# Fitting a nanobody to the integron cassette protein Hfx-Cass5

How do you grip a surface that mixes charged groups with greasy ones? This site on the Hfx-Cass5 domain-containing protein from Shewanella has glutamates, tryptophans and histidines spread over helices and loops. A binder has to cover nonpolar surface while making up for the water it strips from polar groups.

Target sequence: MEVIERVEILENNQLIVVLASGGDPSYQYIYREAAEVNWDNNLKAFKSPPPREWSHSDWFHHIIKVAKNCSINLSLNNETTWVNIPNNVKEQMLVCKNT

Starting nanobody: EVQLVESGGGLVQPGGSLRLSCVGSGRSFRYSDVGWYRQAPGQEPEFLARITYFDKITYADSVKGRFTISRDLAKSTVYLQMDYLKPEDTAVYYCNAESKPRGWEAWGQGTQVTVSS

This is the structural model for those sequences.
């Protein structure tokens, strides 16, 4: 179980999901899913590209699913911070799409 | 490069049922939208059903209520359950997979479905 510390839309429009634990360098191997989700070891975050056709909420749920396929279970809690995330997008991110 | 293989076609009597399978190779398949289409000789391809990566399902009016699309991610397979088949359902059935974020699309080779007495 990996607790999400922060969800942020960067100035370049990329979405990042920062881990409270700081993650592990082995998380870089998420690229093997061929799903455009990468681990940034400096930011301690999983990172999307800038969205093309999907919304930021779609990329958020995608990141969670890709990580889960790598046996990395990401979770939100009430201490998670939200940076540059509009309220309607945050509400969409909080909707569970998979069990 | 995703490859798709359809199976489950065949000869069936009117009112019968078939389940088509679309097996996808490659890890990218699990992150794709998958659709079913059919084409009878001399006709344009007809959209039947689609299940998006986020599990939104859409059916063409011509098959709504009779056809059901589903996905089993563990088996990398998308199914088309076809019930109450009619002679006009006779066609080659194709699956299509696409990933809009990644800009790729793939088609299967097709499987023949024939509905006749």
């Amino acid at each position: 179980m990996e607790v999400i510390e922060r969800v942020e839309i960067l100035e370049n429009n990329q979405l990042i999901v920062v881990l409270a634990s700081g993650g592990d360098p082995s998380y870089q191997y998420i690229y093997r899913e061929a799903a455009e989700v990468n681990w940034d070891n400096n930011l301690k975050a999983f990172k999307s590209p800038p969205p093309r056709e999907w919304s930021h909420s779609d990329w958020f749920h995608h990141i969670i699913k890709v990580a889960k396929n790598c046996s990395i279970n990401l979770s939100l809690n009430n201490e998670t911070t939200w940076v540059n995330i509009p309220n309607n997008v945050k509400e969409q991110m909080l909707v569970c799409k998979n069990t | 490069e995703v490859q798709l293989v359809e199976s489950g076609g065949g000869l069936v009597q009117p009112g019968g049922s078939l389940r088509l399978s679309c097996v996808g190779s490659g890890r990218s398949f699990r992150y794709s939208d998958v659709g079913w289409y059919r084409q009878a000789p001399g006709q344009e391809p007809e959209f039947l059903a689609r299940i998006t990566y986020f599990d939104k399902i859409t059916y063409a009016d011509s098959v709504k209520g009779r056809f059901t699309i589903s996905r089993d991610l563990a088996k990398s397979t998308v199914y088309l359950q076809m019930d109450y088949l009619k002679p006009e359902d006779t066609a080659v059935y194709y699956c299509n997979a696409e990933s809009k974020p990644r800009g790729w699309e793939a088609w299967g080779q097709g499987t023949q479905v024939t509905v006749s007495s």

All structures and binding outcomes here are computed predictions rather than measurements. Numbering is sequential along each chain, with no antibody scheme applied. Each design is made from, and compared with, the best so far, called the parent.

## Design 1: Phe54 to Pro

Changing Phe54 to Pro in CDR2 is predicted to weaken binding greatly. In the parent, the ring rests against the target's Trp54 and Asp58, whereas the mutant has no reliable docking position. Proline removes the aromatic surface and restricts the backbone, and either could be responsible. The starting design remains the parent.

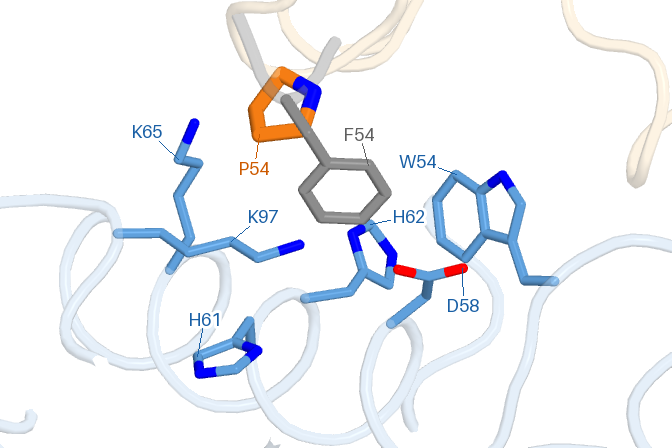
Phe54 (gray) to Pro (orange), overlaid on the parent's pose, with target residues including Trp54 and Asp58 in blue. The close-ups each come from a single predicted structure, whose polar contacts are dashed; the discussion ignores those that don't recur across predictions.

## Design 2: Ser99 to Tyr, Arg102 to Ile

Ser99 to Tyr with Arg102 to Ile, both in CDR3, is far superior by the score. Ser99 made no lasting contact, but tyrosine lies against the target's Ala35 and Glu36 and hydrogen bonds to the backbone of Ala34 and Ala35. Ile102 keeps arginine's contact with Glu36 while giving up its packing and hydrogen bond at Ala34.

Nearby, the binder's Lys100 gains contact with target Trp54. There are apparent costs too: binder Pro101 loses a backbone hydrogen bond to target Arg52, and binder Glu98 comes near the like-charged target Glu53. Fuller coverage of the alanine-bearing loop plausibly outweighs these, though neither mutation is tested alone. Both are carried forward.

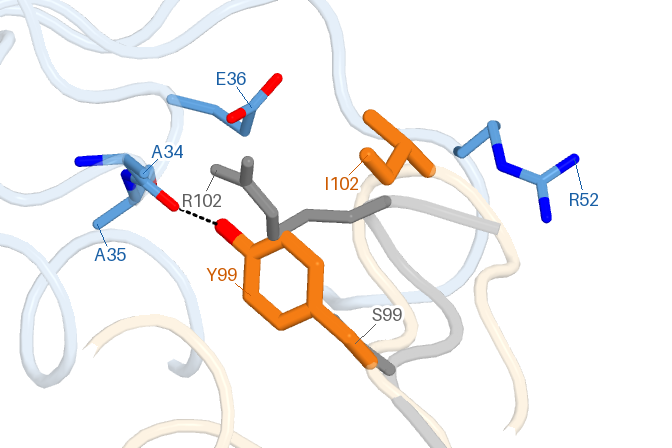
Ser99 to Tyr and Arg102 to Ile beside target Ala34, Ala35, Glu36 and Arg52.

## Design 3: Arg30 to Tyr, Tyr31 to Asp, Gly103 to Phe

Arg30 to Tyr and Tyr31 to Asp in CDR1, plus Gly103 to Phe in CDR3, are predicted to diminish binding sharply. No dependable complex emerges. In the parent, Arg30 forms a salt bridge with target Glu33, and Gly103 only grazes target Arg52. Tyr31 hydrogen bonds to the target's Glu33 and Asn69 while covering Ala35, His62 and Val66. Aspartate would trade that ring for a negative charge near Glu33, a likely problem, although any of the three mutations could contribute. The parent stays.

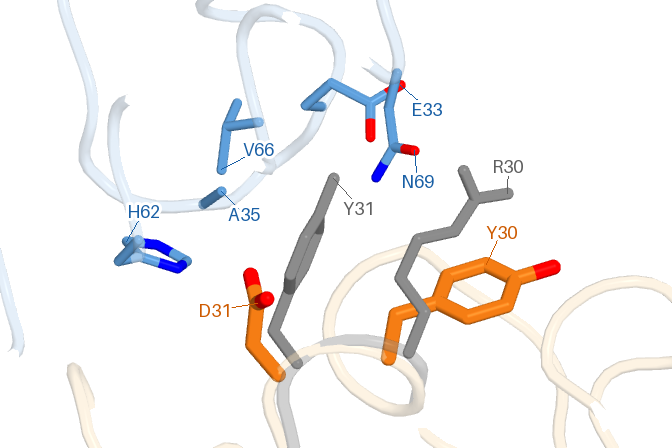
Tyr31 to Asp and Arg30 to Tyr, overlaid on the parent's pose near target Glu33, His62 and Asn69.

## Design 4: Asp55 to Glu

Asp55 to Glu in CDR2 leaves predicted binding essentially unchanged. Aspartate only brushes target Asn98, and the longer glutamate finds no steady partner. This looks like a rim position where an extra methylene matters little. The mutation is not kept.

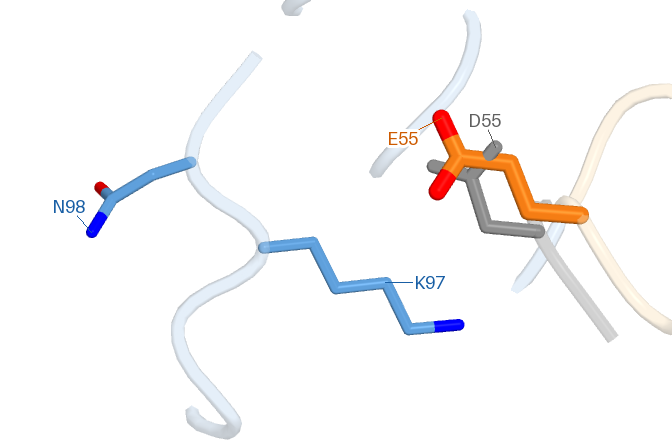
Asp55 to Glu near target Lys97 and Asn98.

## Design 5: Tyr53 to Gln, Ile102 to Asn

With Tyr53 to Gln in CDR2 and Ile102 to Asn in CDR3, the design is far inferior by the score. Tyr53 packs against the target's Trp54, His62 and Lys65 and hydrogen bonds to His62. Glutamine keeps that bond and the Trp54 contact, and adds a backbone-mediated bond with Lys65, but no longer packs on His62 or Lys65. Asn102 barely reaches the target's Ala35 and Glu36.

The binder's Ser28 and Tyr99 also lose their bonds to the backbone of target Ala34, while Tyr99 gains one to His62. The new polar contacts seem a poor substitute for the lost packing, and both mutations are dropped.

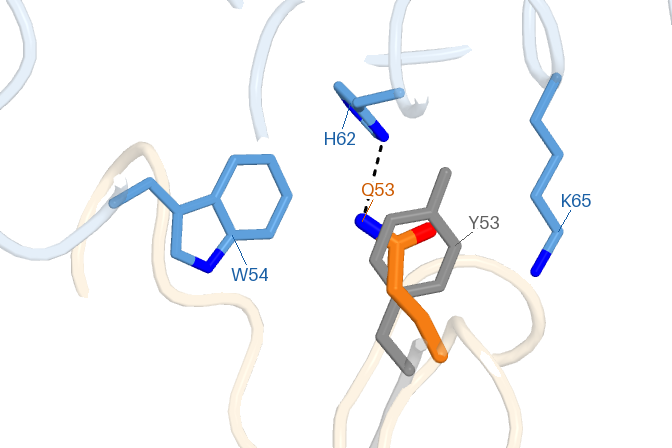
Tyr53 to Gln among target Trp54, His62 and Lys65.

## Design 6: Tyr53 to Phe

On its own, Tyr53 to Phe is predicted to weaken binding severely. Only a hydroxyl is removed, yet the nanobody no longer docks convincingly. The likely cause is loss of the hydrogen bond to target His62. Together with design 5, this suggests that the position needs a ring and a polar tip at once, so tyrosine stays.

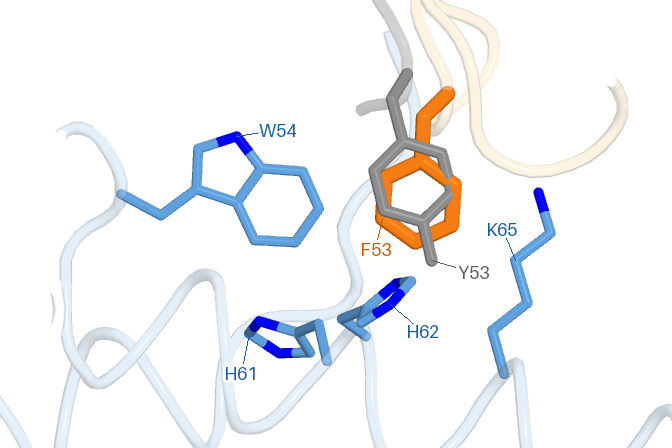
Tyr53 to Phe beside target Trp54, His62 and Lys65.

## Design 7: Arg27 to Lys, Tyr31 to His, Asp55 to Tyr

Combining Arg27 to Lys and Tyr31 to His in CDR1 with Asp55 to Tyr gives a large predicted drop in binding. The placement becomes uncertain. Arg27 packs against target Glu33 and forms a salt bridge with it, and lysine keeps the charge without the flat guanidinium group. Histidine is probably too short to reproduce Tyr31's bonds to the target's Glu33 and Asn69, while Tyr55 adds bulk at the rim. Their effects cannot be separated, and none is retained.

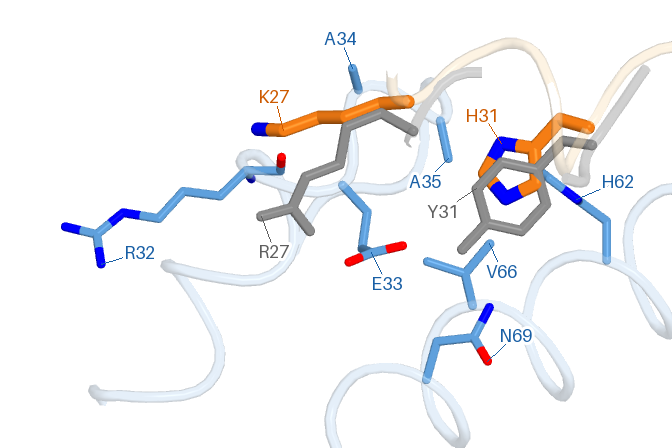
Tyr31 to His and Arg27 to Lys, overlaid on the parent's pose near target Glu33, His62 and Asn69.

## Design 8: Tyr53 to Gln, Phe54 to Trp

By the score, Tyr53 to Gln with Phe54 to Trp is much inferior to the parent. These neighbors both normally lean on target Trp54, and the mutant has no trustworthy pose. The larger indole evidently does not make up for losing tyrosine. Since Gln53 also appears in design 5, this says little about tryptophan alone. Both mutations are discarded.

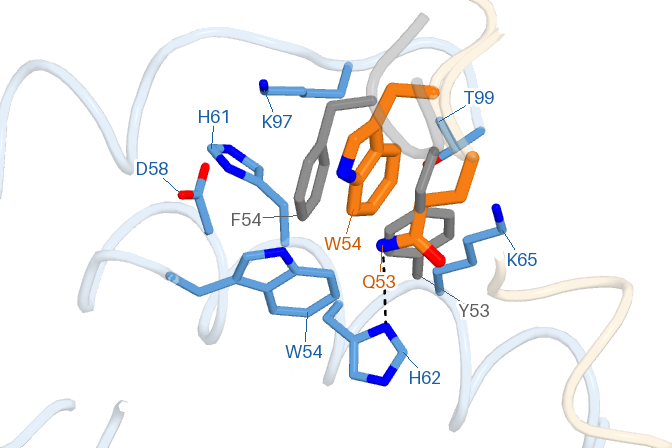
Tyr53 to Gln and Phe54 to Trp near target Trp54, Asp58 and His62.

## Design 9: Tyr53 to Lys, Phe54 to His

Tyr53 to Lys together with Phe54 to His is predicted to diminish binding heavily. Again the docking is unresolved. Lysine would bring positive charge near target Lys65, and histidine offers a smaller, more polar face to target Trp54 and Asp58. The patch appears to prefer the original aromatic pair, which stays.

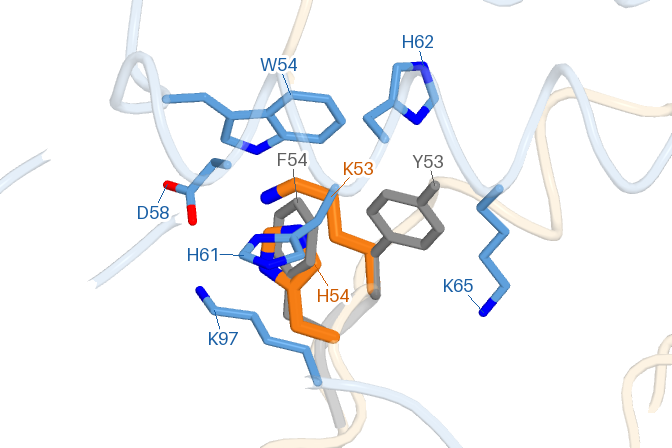
Tyr53 to Lys and Phe54 to His, overlaid on the parent's pose near target Trp54, Asp58 and Lys65.

## Design 10: Ser28 to Thr, Pro101 to Gly

Ser28 to Thr in CDR1 and Pro101 to Gly in CDR3 are predicted to weaken binding. Threonine loses serine's hydrogen bond to the backbone of target Ala34. Proline nestles against the target's Glu36, Trp54 and Trp59, whereas glycine makes only a backbone bond with Arg52. The binder's Tyr99 also trades its Ala34 bond and Ala35 packing for contacts with target Trp54 and His62. Lost packing and a floppier CDR3 are plausible causes, though Thr28 may share the blame. The parent is unchanged.

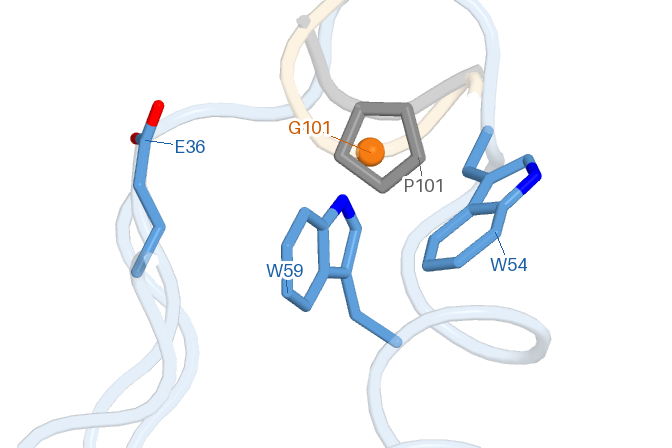
Pro101 to Gly beside target Glu36, Trp54 and Trp59.

## Design 11: Arg30 to Leu, Tyr99 to Lys, Pro101 to Arg

The combination of Arg30 to Leu, Tyr99 to Lys and Pro101 to Arg scores as far inferior. It yields no credible complex. Leucine cannot form the salt bridge to target Glu33, and CDR3 loses the rings that cover the target's Ala35, Glu36 and two tryptophans. Positive charges might seem a good match for the nearby glutamates, but here they apparently cannot replace a close fit. All three are set aside.

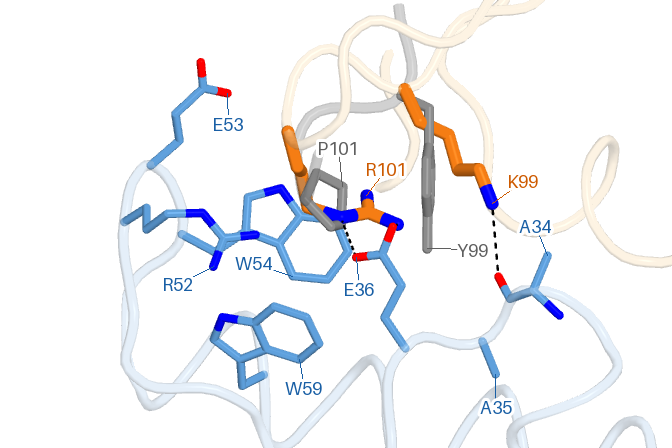
Tyr99 to Lys and Pro101 to Arg near target Ala35, Glu36, Trp54 and Trp59.

## Design 12: Tyr31 to Gly

Tyr31 to Gly alone is predicted to weaken binding drastically. Deleting the side chain removes its bonds to the target's Glu33 and Asn69 and its packing on Ala35, His62 and Val66, and no reliable pose remains. Glycine may loosen the loop as well, but the result points to Tyr31 as an anchor. It stays.

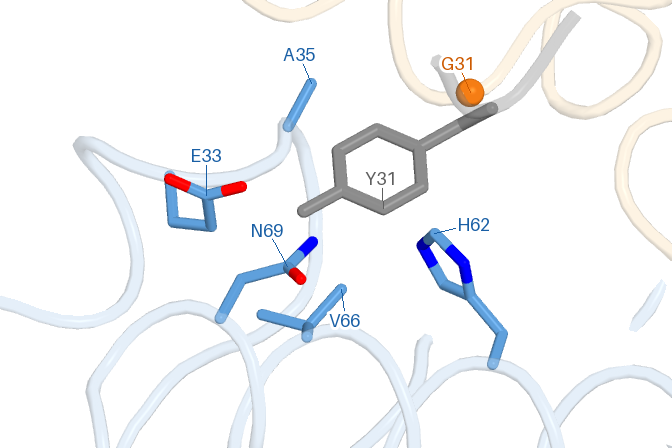
Tyr31 to Gly among target Glu33, Ala35, His62, Val66 and Asn69.

## Design 13: Arg27 to Lys, Tyr31 to Asn, Phe54 to Leu

Predicted binding diminishes steeply with Arg27 to Lys, Tyr31 to Asn and Phe54 to Leu. The nanobody has no well-defined seat on the target. Each mutation preserves something (charge, hydrogen bonding and hydrophobicity, respectively) but changes the shape presented to target Glu33, His62 or Trp54. Losing Tyr31 could be enough by itself, so the other two remain unjudged. None is adopted.

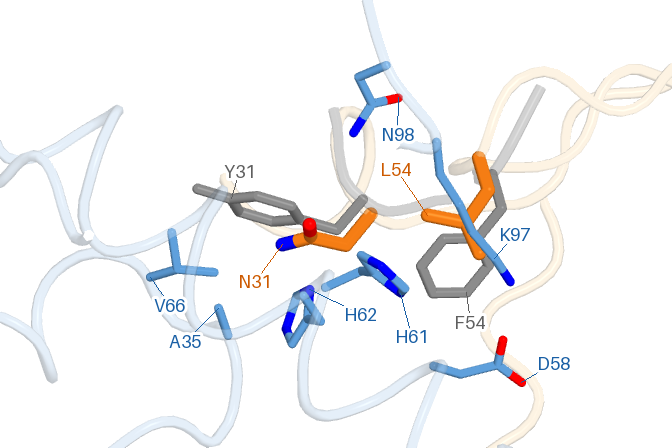
Tyr31 to Asn and Phe54 to Leu, overlaid on the parent's pose near target Asp58, His62 and Val66.

## Design 14: Ser28 to Leu, Asp55 to Ser, Lys56 to Thr

Ser28 to Leu in CDR1, with Asp55 to Ser and Lys56 to Thr in CDR2, is predicted to boost binding. Leucine exchanges serine's bond to the target's Ala34 backbone for packing on Ala35, a natural partner for a nonpolar side chain. Neither Ser55 nor Thr56 makes a steady contact.

Elsewhere, binder Arg30 now rests on target Asn69, Tyr99 loses its Ala34 bond, and binder Glu98 is no longer close to target Glu53. The new packing and reduced repulsion could both help, but no single mutation can take the credit. This design becomes the parent.

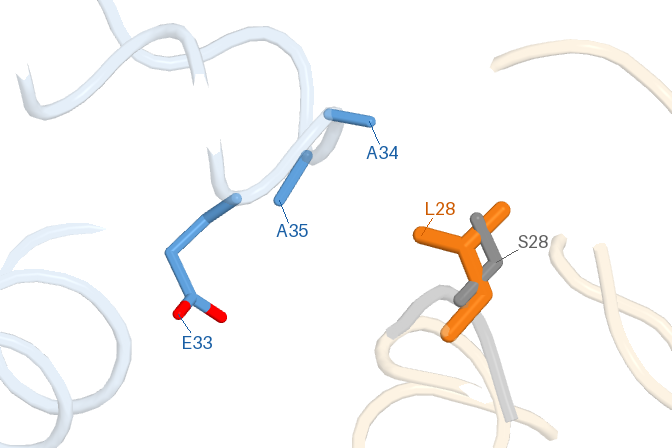
Ser28 to Leu beside target Glu33, Ala34 and Ala35.

## Design 15: Tyr53 to Phe, Tyr99 to Asn

Against the new parent, Tyr53 to Phe with Tyr99 to Asn is greatly inferior by the score. Its docking is unreliable. Phe53 again cannot hydrogen bond to target His62, and asparagine seems too short to match Tyr99, which here covers target Ala35 and bonds to its backbone and to Glu36. Phe53 alone is enough for such an outcome in design 6, so the cost of Asn99 is unknown. Both tyrosines stay.

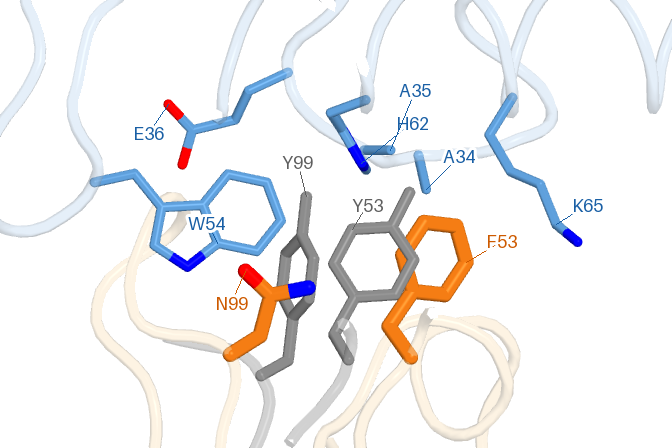
Tyr53 to Phe and Tyr99 to Asn near target Ala35, Glu36, Trp54 and His62.

## Design 16: Tyr31 to Arg

Replacing Tyr31 with Arg is predicted to diminish binding by a wide margin. Arginine could in principle pair with target Glu33, but no convincing complex forms. The parent's ring lies against the target's Ala35, His62, Lys65 and Val66, and a flexible cation probably fits that spot poorly. Length and hydrogen bond donors do not seem sufficient, and Tyr31 is kept.

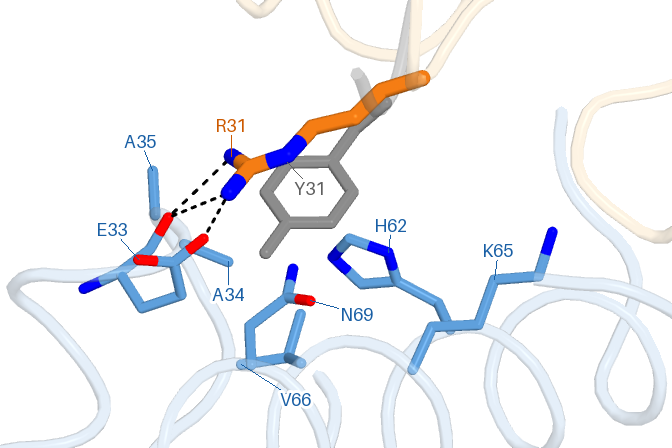
Tyr31 to Arg among target Glu33, His62, Lys65, Val66 and Asn69.

## Design 17: Arg30 to Ser

The single mutation Arg30 to Ser is predicted to strengthen binding. In this parent, arginine packs on target Asn69 and no longer has its earlier salt bridge to Glu33. Serine makes no steady contact, while the binder's Tyr99 gains packing on target His62. The contacts do not fully explain the gain, though removing a long side chain may let the loops settle better. Ser30 is carried forward.

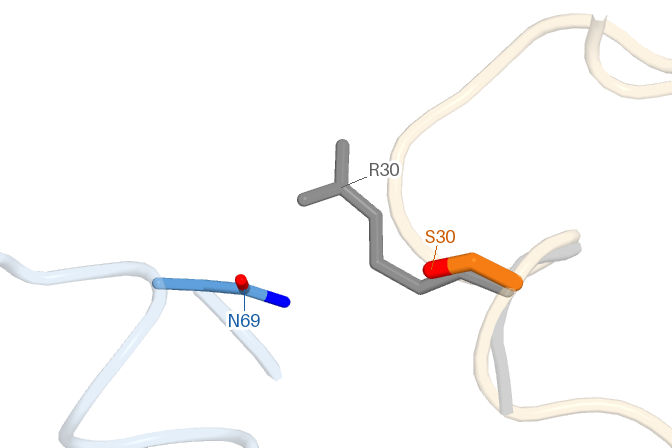
Arg30 to Ser near target Asn69.

## Design 18: Ser55 to Ala, Pro101 to Ser

Ser55 to Ala with Pro101 to Ser comes out far inferior by the score. Ala55 loses only glancing contacts with the target's Asn98 and Thr99. Ser101 still touches target Trp54 and Trp59, hydrogen bonds to Glu36 in place of packing on it, and makes a backbone bond with Arg52. However, the binder's Tyr99 loses its packing on target Ala35 and His62. As in design 10, proline may be needed to hold CDR3 in shape, although it is never changed alone. Neither mutation is kept.

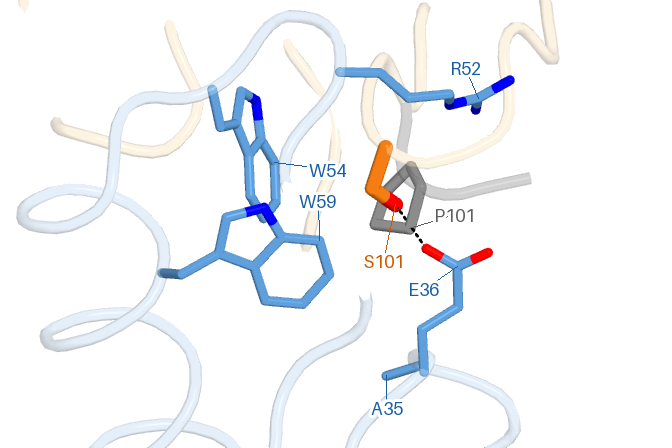
Pro101 to Ser beside target Glu36, Arg52, Trp54 and Trp59.

## What this target wants

The best overall is design 17, which is far superior to the start by the score and has a confidently predicted interface. It carries Leu28, Ser30, Ser55, Thr56, Tyr99 and Ile102.

Final nanobody: EVQLVESGGGLVQPGGSLRLSCVGSGRLFSYSDVGWYRQAPGQEPEFLARITYFSTITYADSVKGRFTISRDLAKSTVYLQMDYLKPEDTAVYYCNAEYKPIGWEAWGQGTQVTVSS

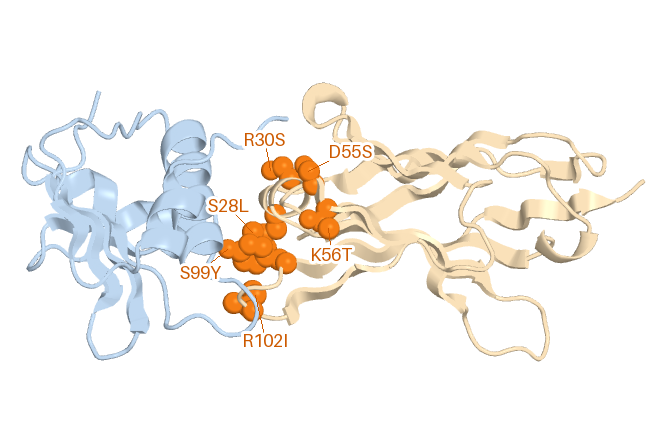
The final complex, with the target in pale blue, the nanobody in pale orange and the changed side chains as orange spheres.

The predictions favor tyrosines that pack and hydrogen bond together, gathered around target His62. The binder's Tyr31 covers target Glu33, Ala34, His62 and Val66 while bonding to Glu33 and Asn69. Tyr53 lies on target Trp54 and His62 and appears to need its hydroxyl. Tyr99 links target His62 to Ala35, with support that comes only from combined mutations.

Around these, the favored side chains are nonpolar: binder Phe54 on target Trp54 and Asp58, Pro101 on the two tryptophans and Glu36, and Leu28 and Ile102 along the loop from Ala34 to Glu36. Binder Arg27 and Lys100 supply salt bridges to target Glu33 and Glu53, respectively, though neither is tested alone. Position 30 does better with serine than arginine, and positions 55 and 56 contribute little direct contact.

The predictions argue against replacing Tyr31 or Tyr53, putting proline at binder position 54, or giving up Pro101. They also discourage trading well-packed rings for charges or extra hydrogen bonds simply because the target has glutamates nearby.